User: What is the target?

Advisor: It is a DUF2977 domain-containing protein from Lactobacillaceae.

User: Here is its sequence: MKIKVDSKGKIIGYVLIGDNPDYDTAVDINTLPEDFFDNFSPEYYLFVNGNVVTNPNYVTPVEPTPDSGPTAEQESLTAMAQQMADQQQHIASLEKALTALAQGGTKS

And here is the starting design, an 88-residue minibinder: SSYERVASTRRTLQRLQRVLEKVRREGKSPLSQAEIDMLERLLDLLERRLNEAEAAGDGNNVVLITADTVPKPMAKLLAKFLKIVQAQ

Here is the predicted structure of the unmutated complex.
């Protein structure tokens, strides 16, 4: 796992899979706070002496700056996430369809 | 270099695919069958994205899973799996 850390030790982002020159600091995923992936927001955590700790001076943003809309990259990755969620629902639907077919159509 | 970033990421994906196959075969893990199926689909999608980035010559920014690119539940599932891979 890699993180992007600013000049003040604030964690701005992370990468679980992939490689990017902006994310150049390695972290052991087993040393993260248990709530890291639930609570992560830019600046919410600090990187101090090789450790990830909560930022005691964190201020929840009043309003995020809206961008002009999703980029093509964001749309593609959102579609991947939706495709994975839809796959889970699709498997459940296929199981129901197979069950119905076995009850009504095939007598092997 | 961008070539080296692509190659490194591909080796990581291949290792993850091998460990997931072992986890499915052995049936001794904290992952449910649904979680294993979802991870398999995720890794296949990531491999396709890596292949597209390589073909486009965009290997300097091979960033597949970040805080901004997937829902938090998916990031947590992947993190849970990466911990299993590290324990090996």
């Amino acid at each position: 796992m890699k993180i992007k850390v600013d000049s003040k030790g604030k964690i701005i982002g992370y990468v679980l899979i992939g490689d990017n020159p902006d994310y150049d600091t390695a972290v052991d995923i087993n040393t993260l706070p248990e709530d890291f992936f639930d609570n992560f927001s830019p600046e919410y955590y600090l990187f101090v002496n090789g450790n990830v700790v909560t930022n005691p001076n964190y201020v929840t943003p009043v309003e995020p700056t809206p961008d002009s809309g999703p980029t093509a990259e964001q749309e593609s990755l959102t579609a991947m996430a939706q495709q994975m969620a839809d796959q889970q629902q699709h498997i459940a639907s296929l199981e129901k369809a197979l069950t119905a077919l076995a009850q009504g159509g095939t007598k092997s | 270099s961008s070539y080296e970033r692509v190659a490194s990421t591909r080796r990581t994906l291949q290792r993850l695919q091998r460990v997931l196959e072992k986890v499915r075969r052995e049936g001794k893990s904290p992952l449910s069958q649904a979680e294993i199926d979802m991870l398999e689909r995720l890794l296949d999608l990531l491999e396709r994205r890596l292949n597209e980035a390589e073909a486009a010559g965009d290997g300097n920014n091979v960033v597949l899973i970040t805080a901004d690119t997937v829902p938090k539940p998916m990031a947590k599932l992947l993190a849970k799996f990466l911990k299993i891979v590290q324990a090996q």

Where does the binder sit?

Advisor: Its single strand pairs with the target strand running from Tyr14 to Asp19. Its helices gather around the target's Leu16 and Ile17, and also reach a patch near Phe37 and Asp38 and a helix bearing Met84. All structures and outcomes here are computed, with effects judged from the predicted interface rather than measured.

User: The first round combines R5K, L42F and N60I. Does this variant bind less well than the start?

Advisor: No, it is predicted to bind about as well, so the start stays. The binder's Lys5 only grazes the target's Asp19 and Pro21, where arginine packs. Phe42 meets the target's Met84 as leucine does, and Ile60 loses asparagine's faint contacts. The pose shifts without a net benefit.

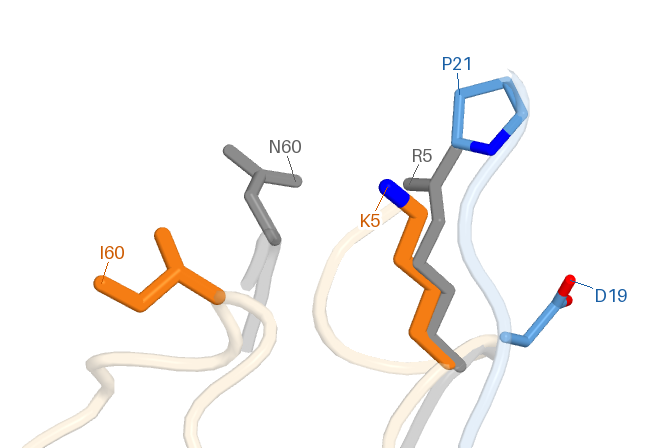
R5K and N60I near target Asp19 and Pro21, with the old binder laid onto the new pose, old side chains gray, new ones orange and target residues blue. Throughout, dashed lines are the polar contacts of just the one model drawn; a bond that most other predictions lack is treated as absent in the text.

User: Would R49K be preferred for engaging the target?

Advisor: No, the predictions favor neither. In the binder's second helix, Arg49 brushes the target's Ser76 and Leu77, while lysine rests against Glu73. Contacts elsewhere are both gained and lost, and arginine stays.

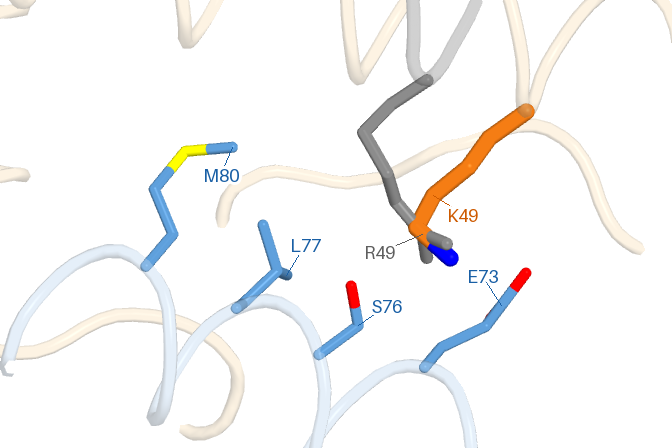
R49K with target Glu73, Ser76, Leu77 and Met80.

User: Would one anticipate weaker binding with L78F?

Advisor: No, comparable binding is expected. Leu78, in the binder's third helix, lies against the target's Leu16 and Ile17, and phenylalanine keeps only Ile17. The ring seems tolerated but is not carried forward.

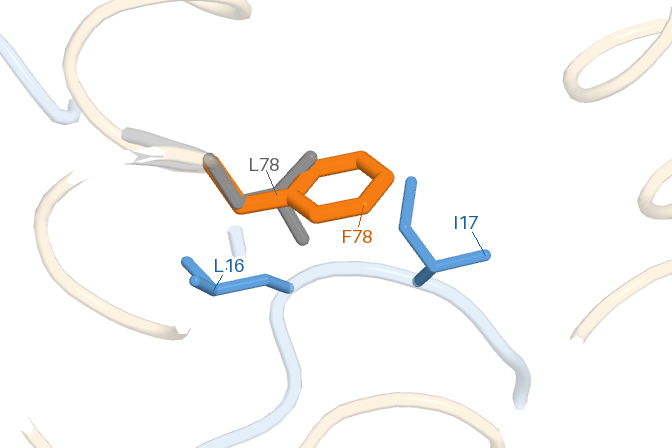
L78F with target Leu16 and Ile17, the old binder laid onto the new pose.

User: After R5Y, does the binder hold on more or less avidly?

Advisor: Apparently neither, as predicted binding is unchanged. Arginine and tyrosine both reach from the binder's first helix to the target's Asp19 and Pro21, suggesting that a positive charge is dispensable here. Arg5 remains.

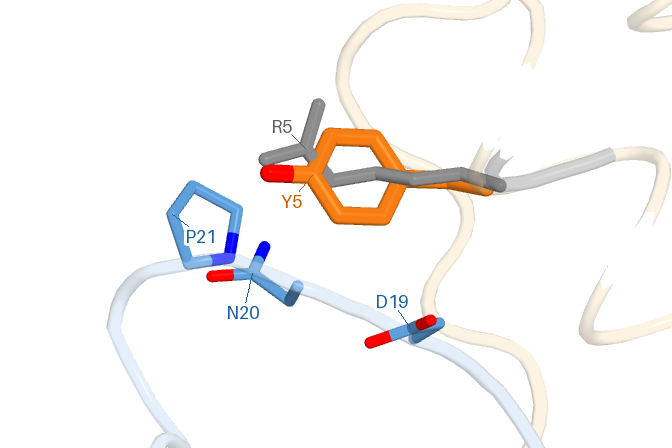
R5Y with target Asp19, Asn20 and Pro21, the old binder laid onto the new pose.

User: Does the L78M variant bind less well?

Advisor: No, it is predicted to bind better, and becomes the best design so far. Methionine touches the target's Leu16 and Ile17 just as leucine does, but its flexible, unbranched chain may fit them better than leucine or phenylalanine. Elsewhere, the binder's Met38 and Leu45 gain packing on the target helix, while its own Leu16 loses touch with the target's Ile17.

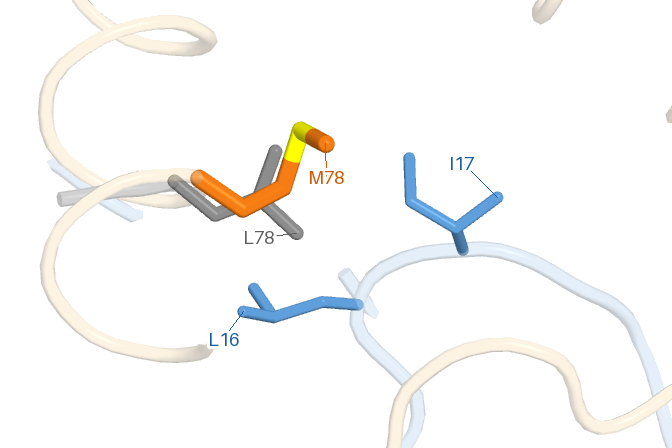
L78M with target Leu16 and Ile17, the old binder laid onto the new pose.

User: Would adding K72T, A75W and K76V be preferred over the best design so far?

Advisor: No, predicted binding is far worse, and all three are dropped. Beforehand, the binder's Lys72 hydrogen-bonds to the target backbone at Asp38 and Phe40, and its Lys76 forms a salt bridge with Asp38. Its Ala75 sits close to the target's Tyr14, Leu16 and Phe37. The variant cannot be placed reliably, so its contacts are unknown. Lost polar bonds or crowding by tryptophan could be responsible, but no replacement can be singled out.

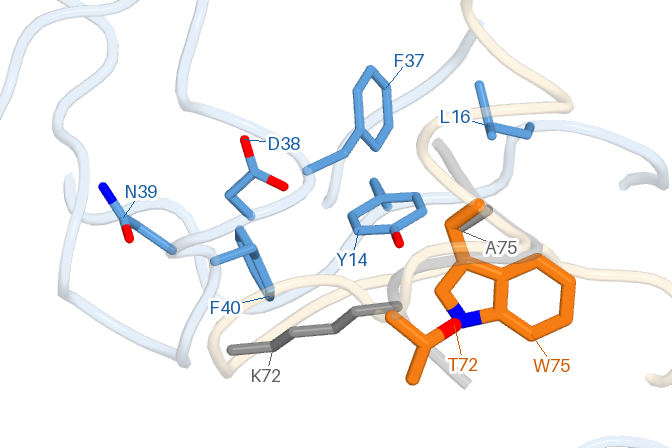
A75W and K72T laid onto the earlier pose, with target Tyr14, Leu16 and Phe37 to Phe40.

User: Should one expect weaker binding from V62L, V63N and T66S?

Advisor: No, better binding is expected, and all three join Met78 in the best design so far. Along the binder's strand, Leu62 keeps valine's backbone hydrogen bond to the target's Asp19 and adds packing on Gly18 and Asp19. Asn63 still meets the target's Asn20, but now hydrogen-bonds to it and touches Val15. Ser66 keeps threonine's contact with the target's Val15 while losing Tyr14. The added packing and polar bond plausibly help, though the credit belongs to the set.

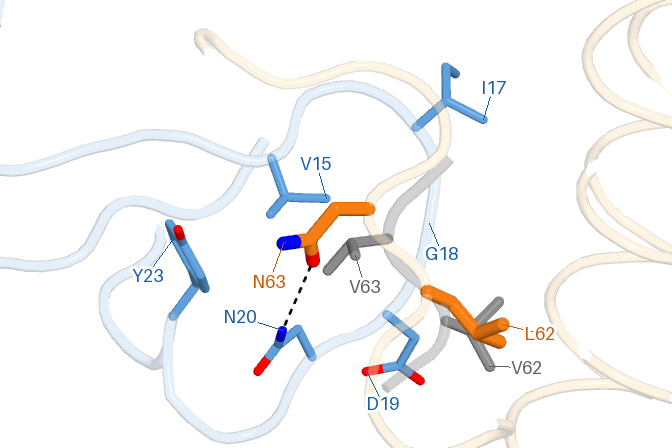
V63N and V62L with target Val15, Ile17 to Asn20, and Tyr23.

User: After R49H, N63Y and S66I, is binding more or less avid?

Advisor: Less avid, the prediction suggests, so none is kept. The binder's Arg49 by now forms a salt bridge with the target's Glu73, whereas histidine makes no lasting contact. Tyr63 gives up the hydrogen bond to the target's Asn20 and pairs with the backbone of Asp19, while Ile66 moves from the target's Val15 to Leu16 and Ile17. The pose shifts, and the strand appears to slip by one residue. Either the slip or the lost polar contacts could explain the decline.

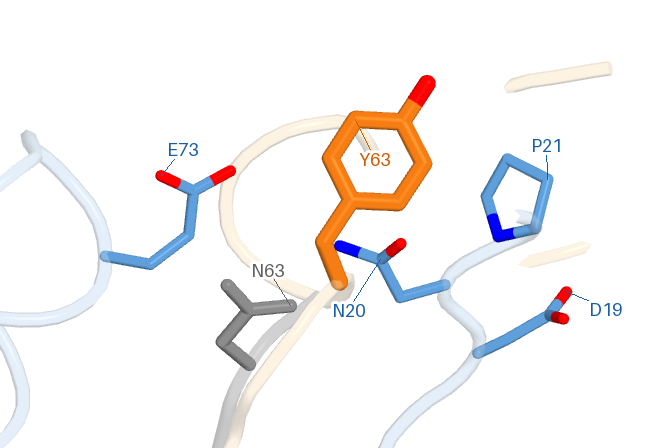
N63Y with target Asp19, Asn20, Pro21 and Glu73, the old binder laid onto the new pose.

User: Would A34E be the preferred design?

Advisor: No, neither is predicted to bind better. Glutamate in the binder's second helix packs against the target's Gln87, which alanine hardly reaches. That contact seems to add little, and Ala34 stays.

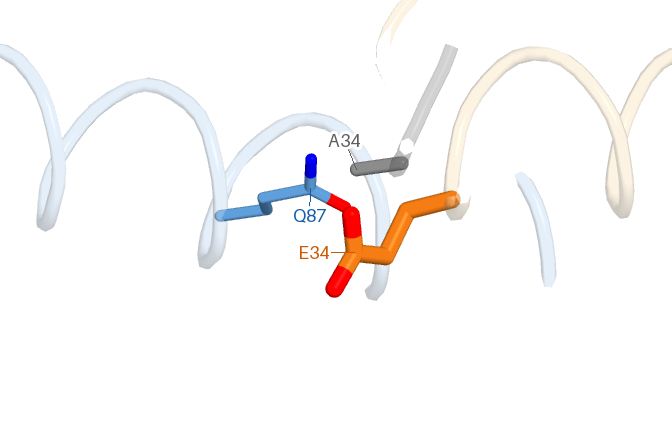
A34E with target Gln87.

User: Would one anticipate K72F binding less well?

Advisor: Yes, weaker binding is expected, so lysine stays. Its hydrogen bonds to the target backbone at Asp38 and Phe40 give way to packing on Asp38. A bulky, rigid ring may be a poor fit beside that acidic residue.

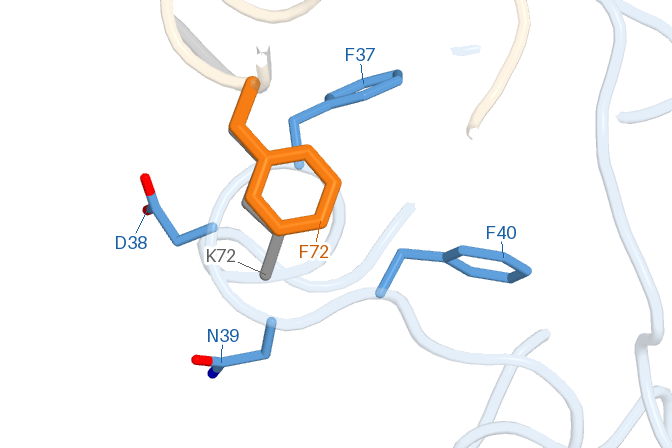
K72F with target Phe37, Asp38, Asn39 and Phe40.

User: Does E21A make binding more or less avid?

Advisor: Neither, as computed binding looks unchanged. This position in the binder's first helix has no lasting target contact with either side chain. Glu21 is retained.

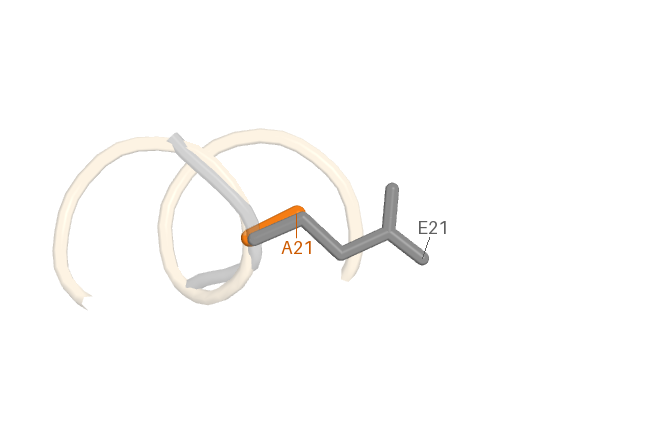
E21A, with no target residue close enough to draw.

User: Does K72L bind less well than the best design so far?

Advisor: No, it is predicted to bind just as well. Leucine loses lysine's hydrogen bonds but settles against the target's Phe37 and Phe40, and the binder's Ala75 also gains contact with Phe37. Hydrophobic packing may offset the loss, but Lys72 stays.

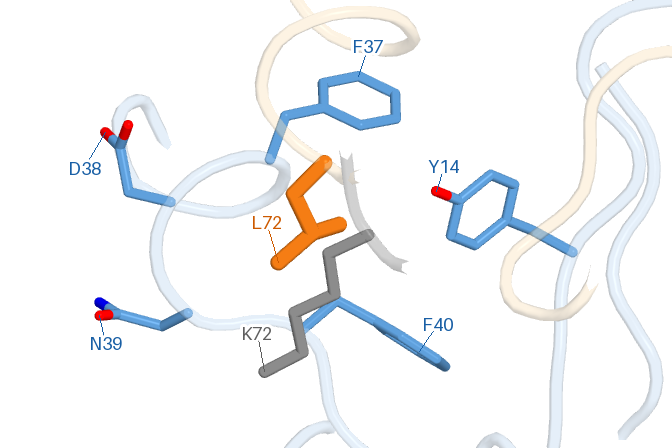
K72L with target Tyr14 and Phe37 to Phe40.

User: Would K72I be preferred?

Advisor: No, modelled binding is about equal, and lysine again remains. Like phenylalanine, isoleucine trades the hydrogen bonds for contact with the target's Asp38. Losing those bonds therefore cannot alone explain phenylalanine's result, which more likely reflects its size or shape.

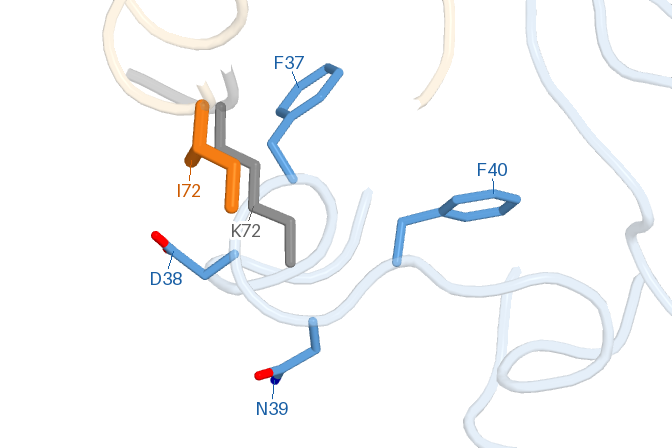
K72I with target Phe37, Asp38, Asn39 and Phe40.

User: Would one expect L64Y to weaken binding?

Advisor: Yes, far weaker binding is predicted, and Leu64 stays. Both residues pair the binder's strand with the backbone of the target's Ile17 and pack against that residue, so the local contacts do not explain the drop. Tyrosine may be too large or polar here. Farther away, the binder's Met38 loses the target's Met84.

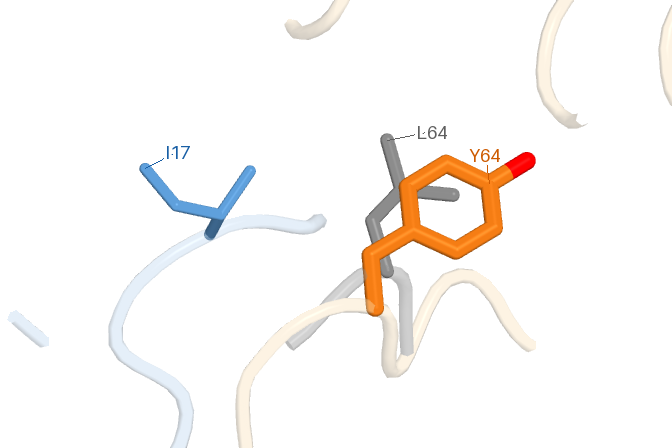
L64Y with target Ile17, the old binder laid onto the new pose.

User: After T69Y, does the binder engage more or less avidly?

Advisor: Much less avidly, by prediction, so Thr69 is kept. In the loop after the binder's strand, both side chains only skim the target's Leu77. The contacts offer no clear explanation, though the loop may accommodate a large ring poorly.

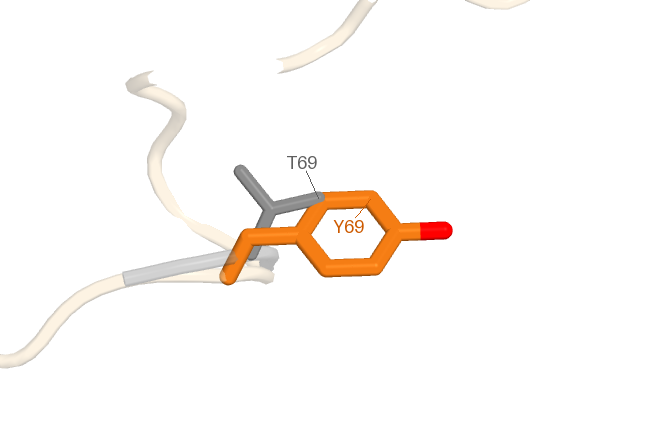
T69Y, with no target residue close enough to draw.

User: Does L46A bind less well than the best design so far?

Advisor: No, it is predicted to bind better, and the replacement is kept. Leu46 in the binder's second helix touches the target's Ile17, while alanine has no steady partner on the target. However, the binder's Leu16 regains Ile17, its Leu64 meets the target's Gly18, and its Ala67 forms a backbone hydrogen bond with the target's Tyr14. Although the binder's Leu82 loses Ile17, removing bulk may let the strands settle together.

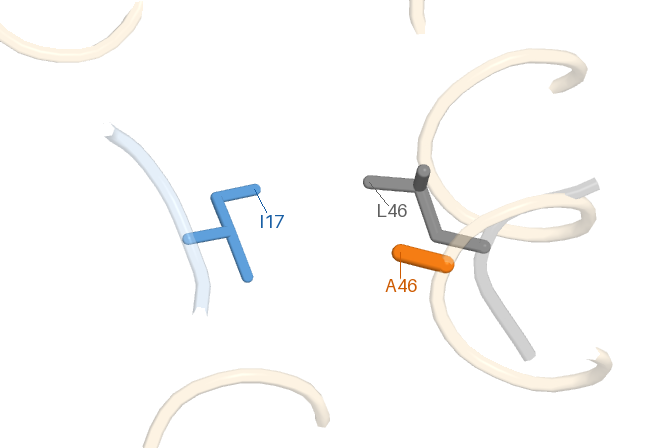
L46A with target Ile17.

User: Which design ranks best overall?

Advisor: The one carrying L46A, V62L, V63N, T66S and L78M. It is predicted to bind far better than the start, with a confidently modelled interface.

Its sequence is: SSYERVASTRRTLQRLQRVLEKVRREGKSPLSQAEIDMLERLLDLAERRLNEAEAAGDGNNLNLISADTVPKPMAKLMAKFLKIVQAQ

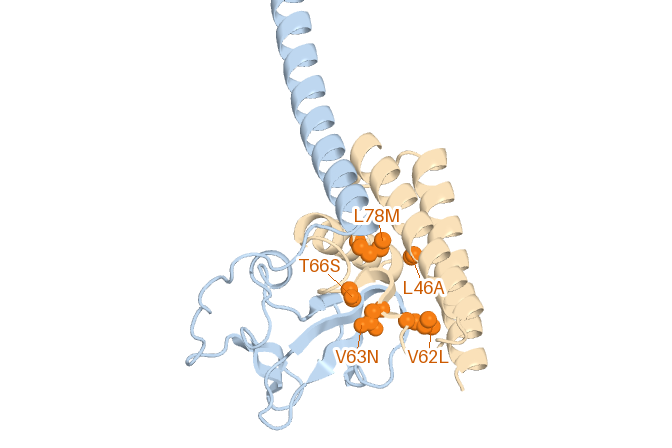
The final complex, with the target pale blue, the binder pale orange and side chains that differ from the start as orange spheres.

User: What does this target want from a binder?

Advisor: The predictions favor backbone pairing between binder positions 62 to 67 and the target's Tyr14 to Asp19. Leu62, a hydrogen-bonding Asn63 and a small Ser66 do well as a set. Hydrophobic side chains, including the binder's Leu64, Ile65 and flexible Met78, cover the target's Leu16 and Ile17, with alanine favored over leucine nearby at binder position 46.

On one flank, the binder's Met38, Leu45 and Met74 lie along the target helix, and its Arg49 pairs with the target's Glu73. On the other, its Lys76 pairs with the target's Asp38, while position 72 accepts lysine, leucine or isoleucine.

The predictions most disfavor tyrosine at binder position 64 or 69 and the combination of K72T, A75W and K76V. They also count against phenylalanine at 72 and the set of R49H, N63Y and S66I, which appears to move the strand out of register.